Side-chain swaps in a minibinder against a HicB family antitoxin

The target was the HicB family antitoxin component of a toxin-antitoxin system from Selenomonas.

Target sequence: MAHLPDHYTYPAILQKIGDHYGVYFPDLPGCIATGAAADEAFAAAKEGLALHLWGMEQDGDTIPKPSAVDTLQMKQGDVLCLLDANMFSMRAEMNHRPVKKTLTIPWYLNELAEKHRLNFSQILQSALRDRLSV

Starting binder sequence: GKRRKERYVFYARSKETARKGVKLFLEKLEREGIRVLKYDAREEDIPDLFPGDDDPSRVKYRQVVDAELEN

Nothing here was measured: every structure and every effect on binding is a computed prediction.

The first variant carried Tyr8→Val, in the binder's first strand, and its predicted grip on the target was far looser than before. Valine still lay against target Ile32, as tyrosine had, but binder Phe25 lost its contact with target Tyr24. The much smaller side chain probably gave less support to this hydrophobic cluster. The starting sequence remained the working design.

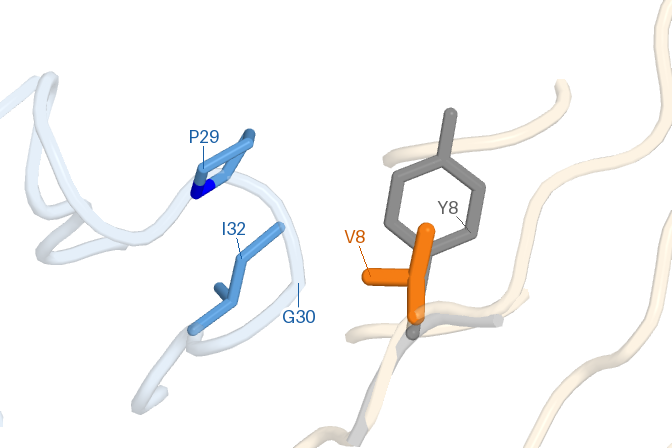
Binder Tyr8→Val near target Pro29, Gly30 and Ile32, with the old side chain in gray, the new one in orange and target residues in blue. The close-ups each come from a single predicted structure, whose polar contacts are dashed; the discussion ignores those that don't recur across predictions.

With Tyr8→Phe in place, the binder was predicted to underperform the working design. The ring still met target Ile32, and binder Leu49 gained a contact with target Arg97. The result suggested a role for the tyrosine hydroxyl, although the contacts did not reveal one. Tyr8 stayed.

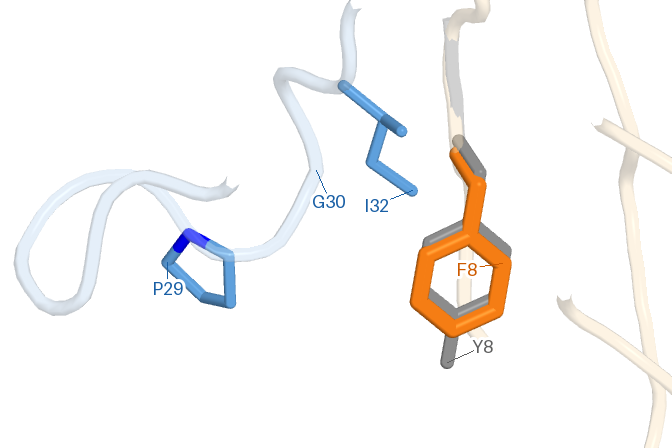
Binder Tyr8→Phe beside target Pro29, Gly30 and Ile32.

Versus the working design, Thr17→Arg, in the binder's first helix, bound far worse in the model. Threonine had rested against target Thr34 and Gly35. Arginine instead made a backbone hydrogen bond to Thr34 and a salt bridge with target Glu40. Elsewhere, binder Val9 left target His52, binder Phe25 left target Tyr24, and binder Arg58 lost its salt bridge with target Glu47. Accommodating the long side chain may have shifted the binder at a cost the new bonds could not repay. The swap was dropped.

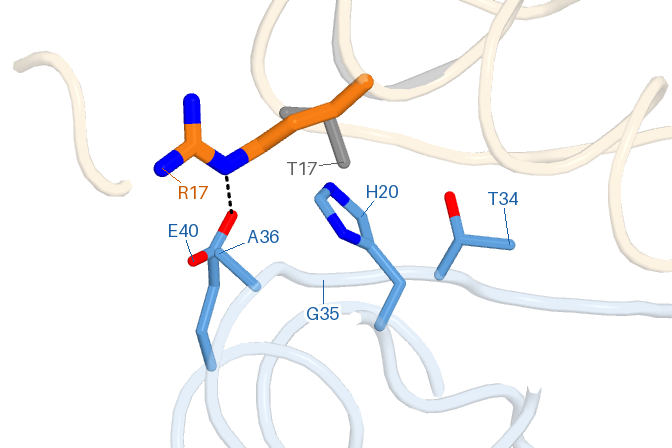
Binder Thr17→Arg with target Thr34, Gly35 and Glu40.

The Leu24→Asn variant, altered further along that helix, had a tighter predicted grip than before. Leucine had touched target Ile17 and His20. Asparagine gave up His20 but stayed against Ile17 and hydrogen-bonded to its backbone. An amide can satisfy an exposed backbone group as a hydrocarbon cannot, which probably explained the gain. This variant became the working design.

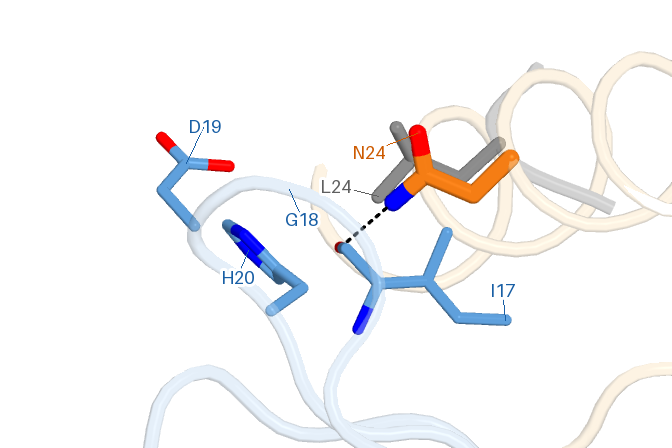
Binder Leu24→Asn alongside target Ile17, Gly18, Asp19 and His20.

With Val9→Ile in its first strand, the binder appeared to roughly match the working design in the prediction. Both residues made backbone-to-backbone hydrogen bonds with target Gly30 and Ile32 and touched target His52, though binder Tyr8 lost a contact with target Pro29. Both are beta-branched and suit a strand, which may be why the pairing held. Valine was retained.

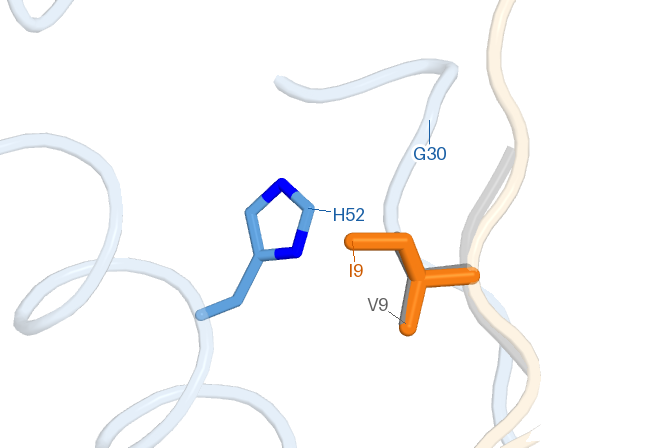
Binder Val9→Ile with target Gly30 and His52.

Compared with the working design, Arg19→Lys, in the binder's first helix, was predicted to bind about equally well. Neither side chain made lasting contact with the target, and the positive charge was conserved. The working design was left unchanged.

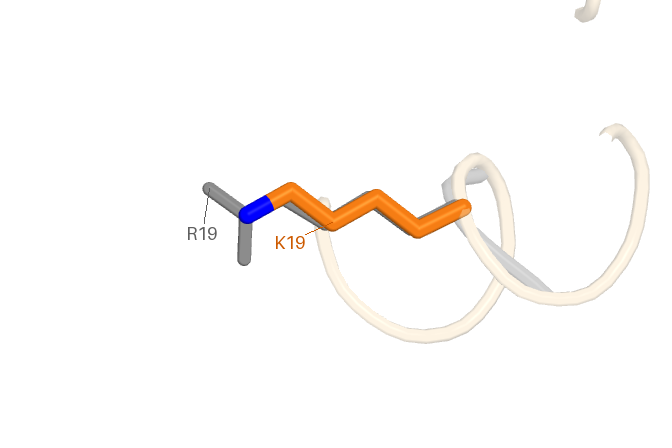
Binder Arg19→Lys, with no target residue near enough to draw.

The Ala12→Ile variant, changed in the binder's first strand, had a far looser computed grip. Either residue only grazed target Thr34, but neighbouring binder Tyr11 lost its backbone hydrogen bond with that threonine. Binder Val59 took up a contact with target Leu51 as binder Ile46 lost one, and binder Glu32 settled against target Lys75. The added bulk probably pried apart the end of the strand pairing, so alanine was kept.

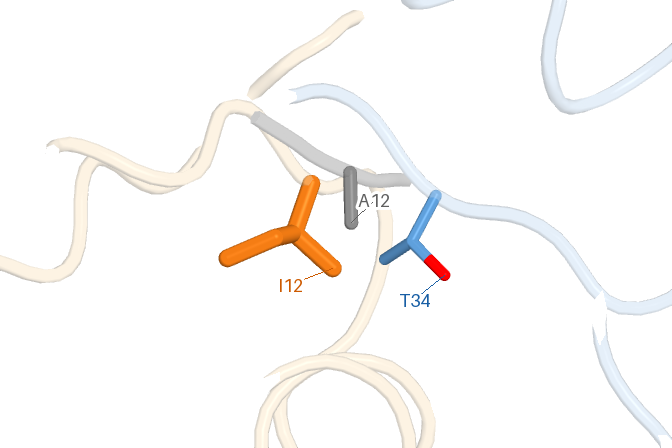
Binder Ala12→Ile next to target Thr34.

With Tyr8→Leu in place, the modelled binder fell short of the working design. Tyrosine had reached target Pro29 and Ile32, whereas leucine reached only Ile32, and binder Phe25 and Lys28 both came away from target Tyr24. As with valine, losing the ring seemed to loosen nearby packing, although phenylalanine had shown that a ring alone was not enough. Tyr8 stayed again.

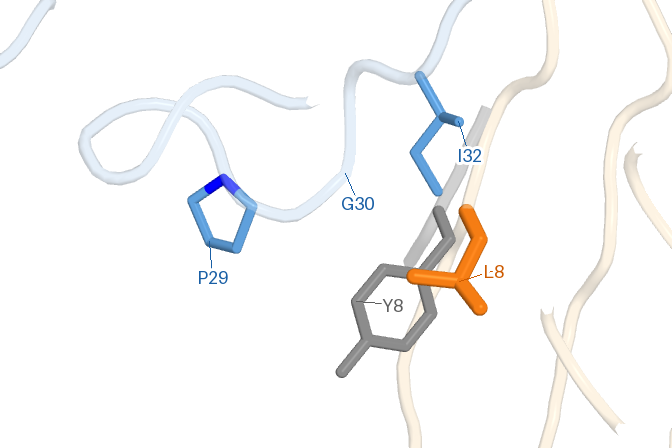
Binder Tyr8→Leu near target Pro29, Gly30 and Ile32.

Versus the working design, Glu32→Ile, in the binder's first helix, was expected to bind worse. Glutamate had formed a salt bridge with target Lys75, while the uncharged isoleucine found no stable partner. Binder Lys28 exchanged its contact with target Tyr24 for a hydrogen bond to target Gln15, and binder Leu49 met target Leu51. These gains apparently did not make up for the lost charge pair, and the swap was discarded.

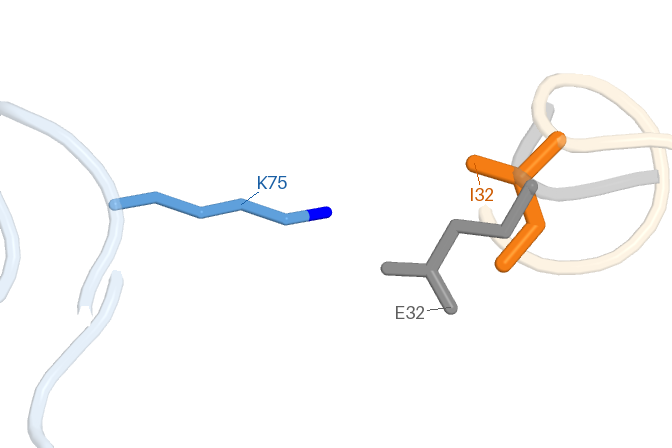
Binder Glu32→Ile with target Lys75.

The Tyr11→Phe variant, altered in the binder's first strand, had a far looser predicted hold than before. Tyrosine had nestled against target Cys31, Gly48 and His52 and hydrogen-bonded to His52. Phenylalanine kept that packing and the backbone bonds with target Ile32 and Thr34, and even added contacts with target Ala33 and Leu51. Lacking the hydroxyl, however, it lost the bond to His52, and binder Val9 also parted from that histidine. The polar bond seemed to be worth much more than extra hydrophobic contact. Tyrosine was retained.

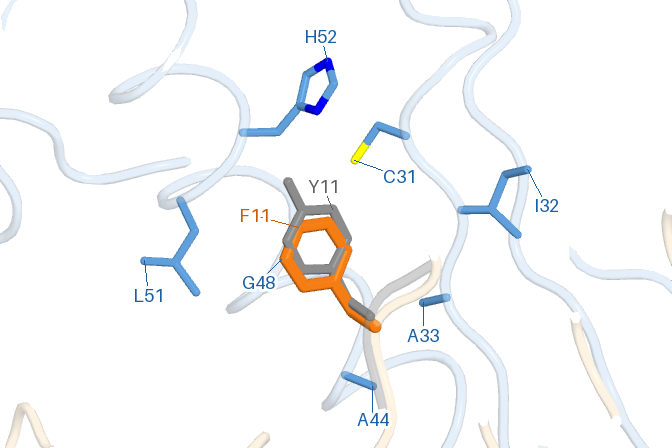
Binder Tyr11→Phe among target Cys31, Ala33, Gly48, Leu51 and His52.

With Tyr11→Asp in place, the binder was predicted to underperform the working design by a wide margin. It could not be placed reliably on the target, so no new contacts could be read. Aspartate removed the ring and brought a charge to a largely nonpolar site, and was probably too short to reach target His52. It was not kept.

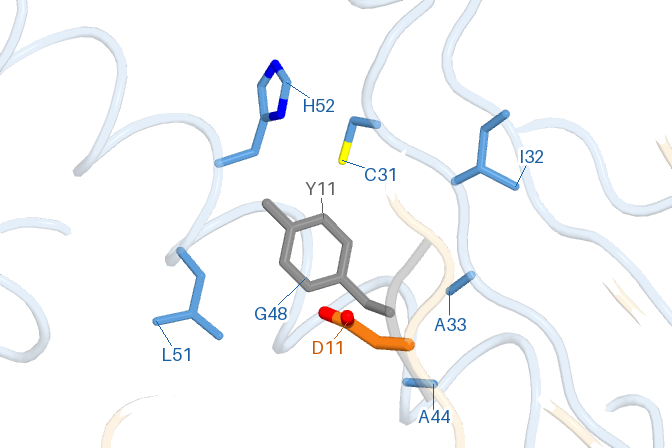
Binder Tyr11→Asp with target Cys31, Gly48 and His52.

Against the working design, Tyr11→Leu was computed to bind far worse. Again, no trustworthy arrangement of the complex emerged. Leucine is hydrophobic but offers neither the flat ring nor the hydroxyl. The bond from that hydroxyl to target His52 was the likeliest common loss among the Tyr11 swaps, and tyrosine stayed.

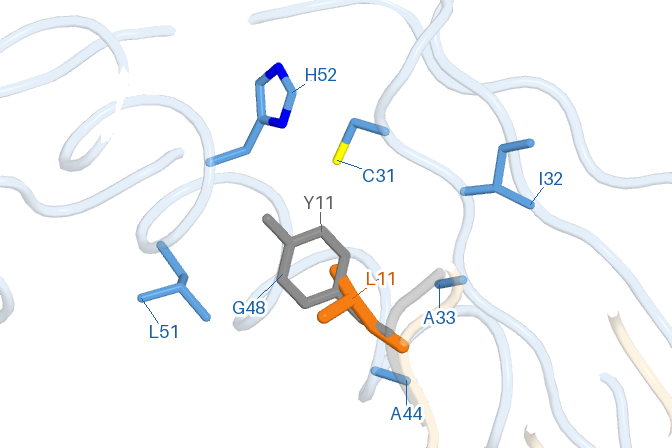
Binder Tyr11→Leu with target Cys31, Gly48, Leu51 and His52.

The next variant combined Ala18→Leu, Arg19→Lys and Glu27→Leu in the binder's first helix with Asp40→Asn in its second strand, and its predicted grip was tighter than before. None of these positions consistently touched the target, before or after. Elsewhere, binder Phe50 met target Met94, binder Val59 met target Leu51, and binder Arg58 gained a salt bridge with target Glu93. Binder Tyr8, Ile46 and Leu49 lost contacts with target Pro29, Leu51 and Met94, respectively. The swaps may have acted through the binder's own fold or charge, but none could be credited individually, and Arg19→Lys alone had made little difference. All four entered the working design.

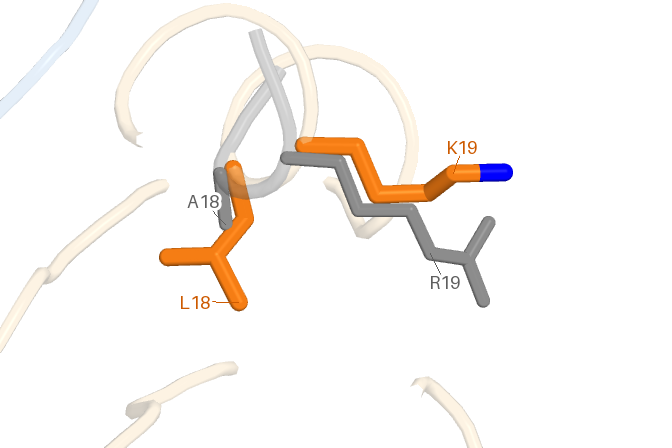
Binder Ala18→Leu and Arg19→Lys, with no target residue close enough to show.

With Val9→Ile made on this new background, the modelled binder roughly matched the working design. The backbone bonds with target Gly30 and Ile32 and the contact with target His52 all persisted. The extra carbon again seemed to add nothing, and valine stayed.

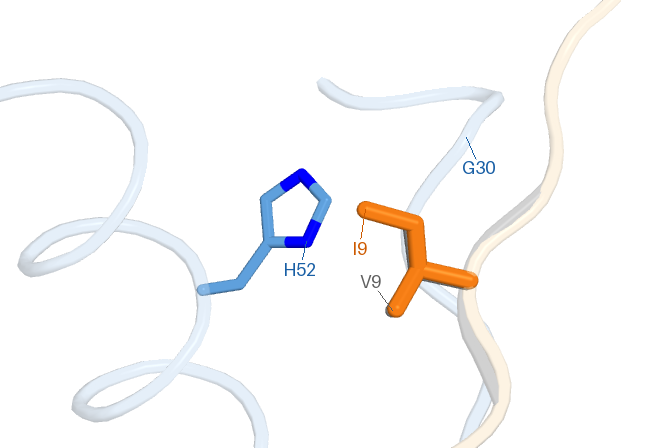
Binder Val9→Ile beside target Gly30 and His52.

Versus the working design, Pro47→Glu, in a binder loop, was predicted to bind better. Neither residue held a steady contact with the target, so the contacts did not explain the gain. Removing proline's backbone constraint may have eased the loop near binder Leu49 and Phe50. The swap was carried forward.

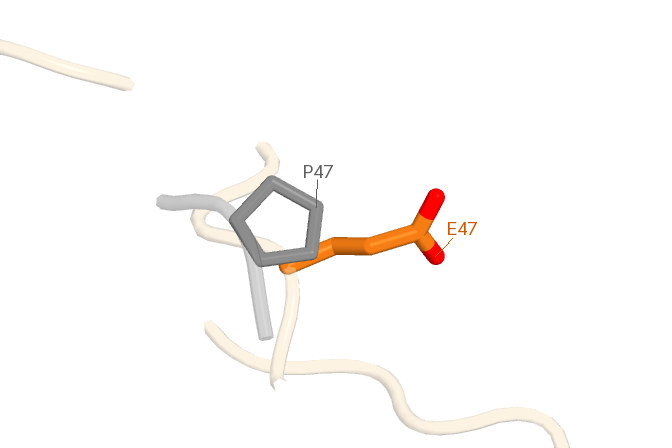
Binder Pro47→Glu, with no target residue within drawing range.

The Phe10→Lys variant, changed in the binder's first strand, had a far looser computed grip than before. Phenylalanine had leaned on target Ile32, and with lysine the binder's position became too uncertain to interpret. A flexible, charged side chain was probably a poor cover for that hydrophobic residue. Phe10 was kept.

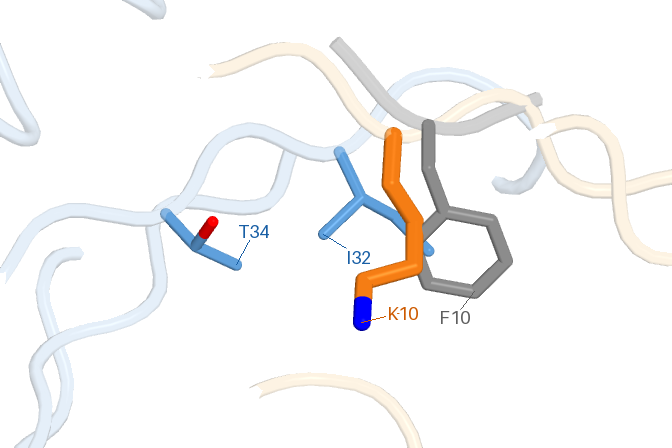
Binder Phe10→Lys with target Ile32 and Thr34.

The best design overall carried Ala18→Leu, Arg19→Lys, Leu24→Asn, Glu27→Leu, Asp40→Asn and Pro47→Glu. It was predicted to bind far better than the starting binder, with a confidently modelled interface.

Final binder sequence: GKRRKERYVFYARSKETLKKGVKNFLLKLEREGIRVLKYNAREEDIEDLFPGDDDPSRVKYRQVVDAELEN

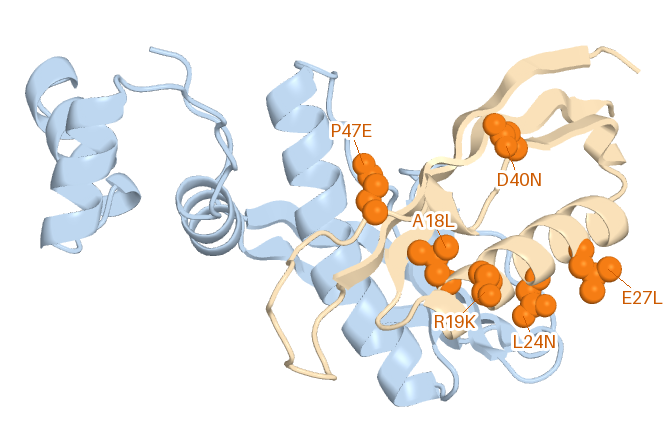
The whole final complex, with the target in pale blue, the binder in pale orange and side chains that differ from the start as orange spheres.

For this target, the predictions favored a binder strand that paired, through the backbones of positions 9 and 11, with target Gly30, Ile32 and Thr34. On that strand they favored tyrosine at 11, hydrogen-bonded to target His52, and tyrosine at 8 and phenylalanine at 10 over target Ile32. Valine or isoleucine served at 9, and a small alanine suited 12. In the binder's helix they favored a compact threonine at 17, asparagine at 24 for the backbone of target Ile17, and glutamate at 32 opposite target Lys75. Binder Leu49, Phe50 and Val59 covered target Leu51, and binder Arg58 paired with target Glu47 and Glu93, though these loop positions were never swapped. Changes away from the contact surface, including glutamate for proline at binder position 47, also helped. The predictions argued against replacing the strand's aromatic residues, even by removing only a hydroxyl, against bulk at binder positions 12 and 17, and against losing the negative charge at binder position 32.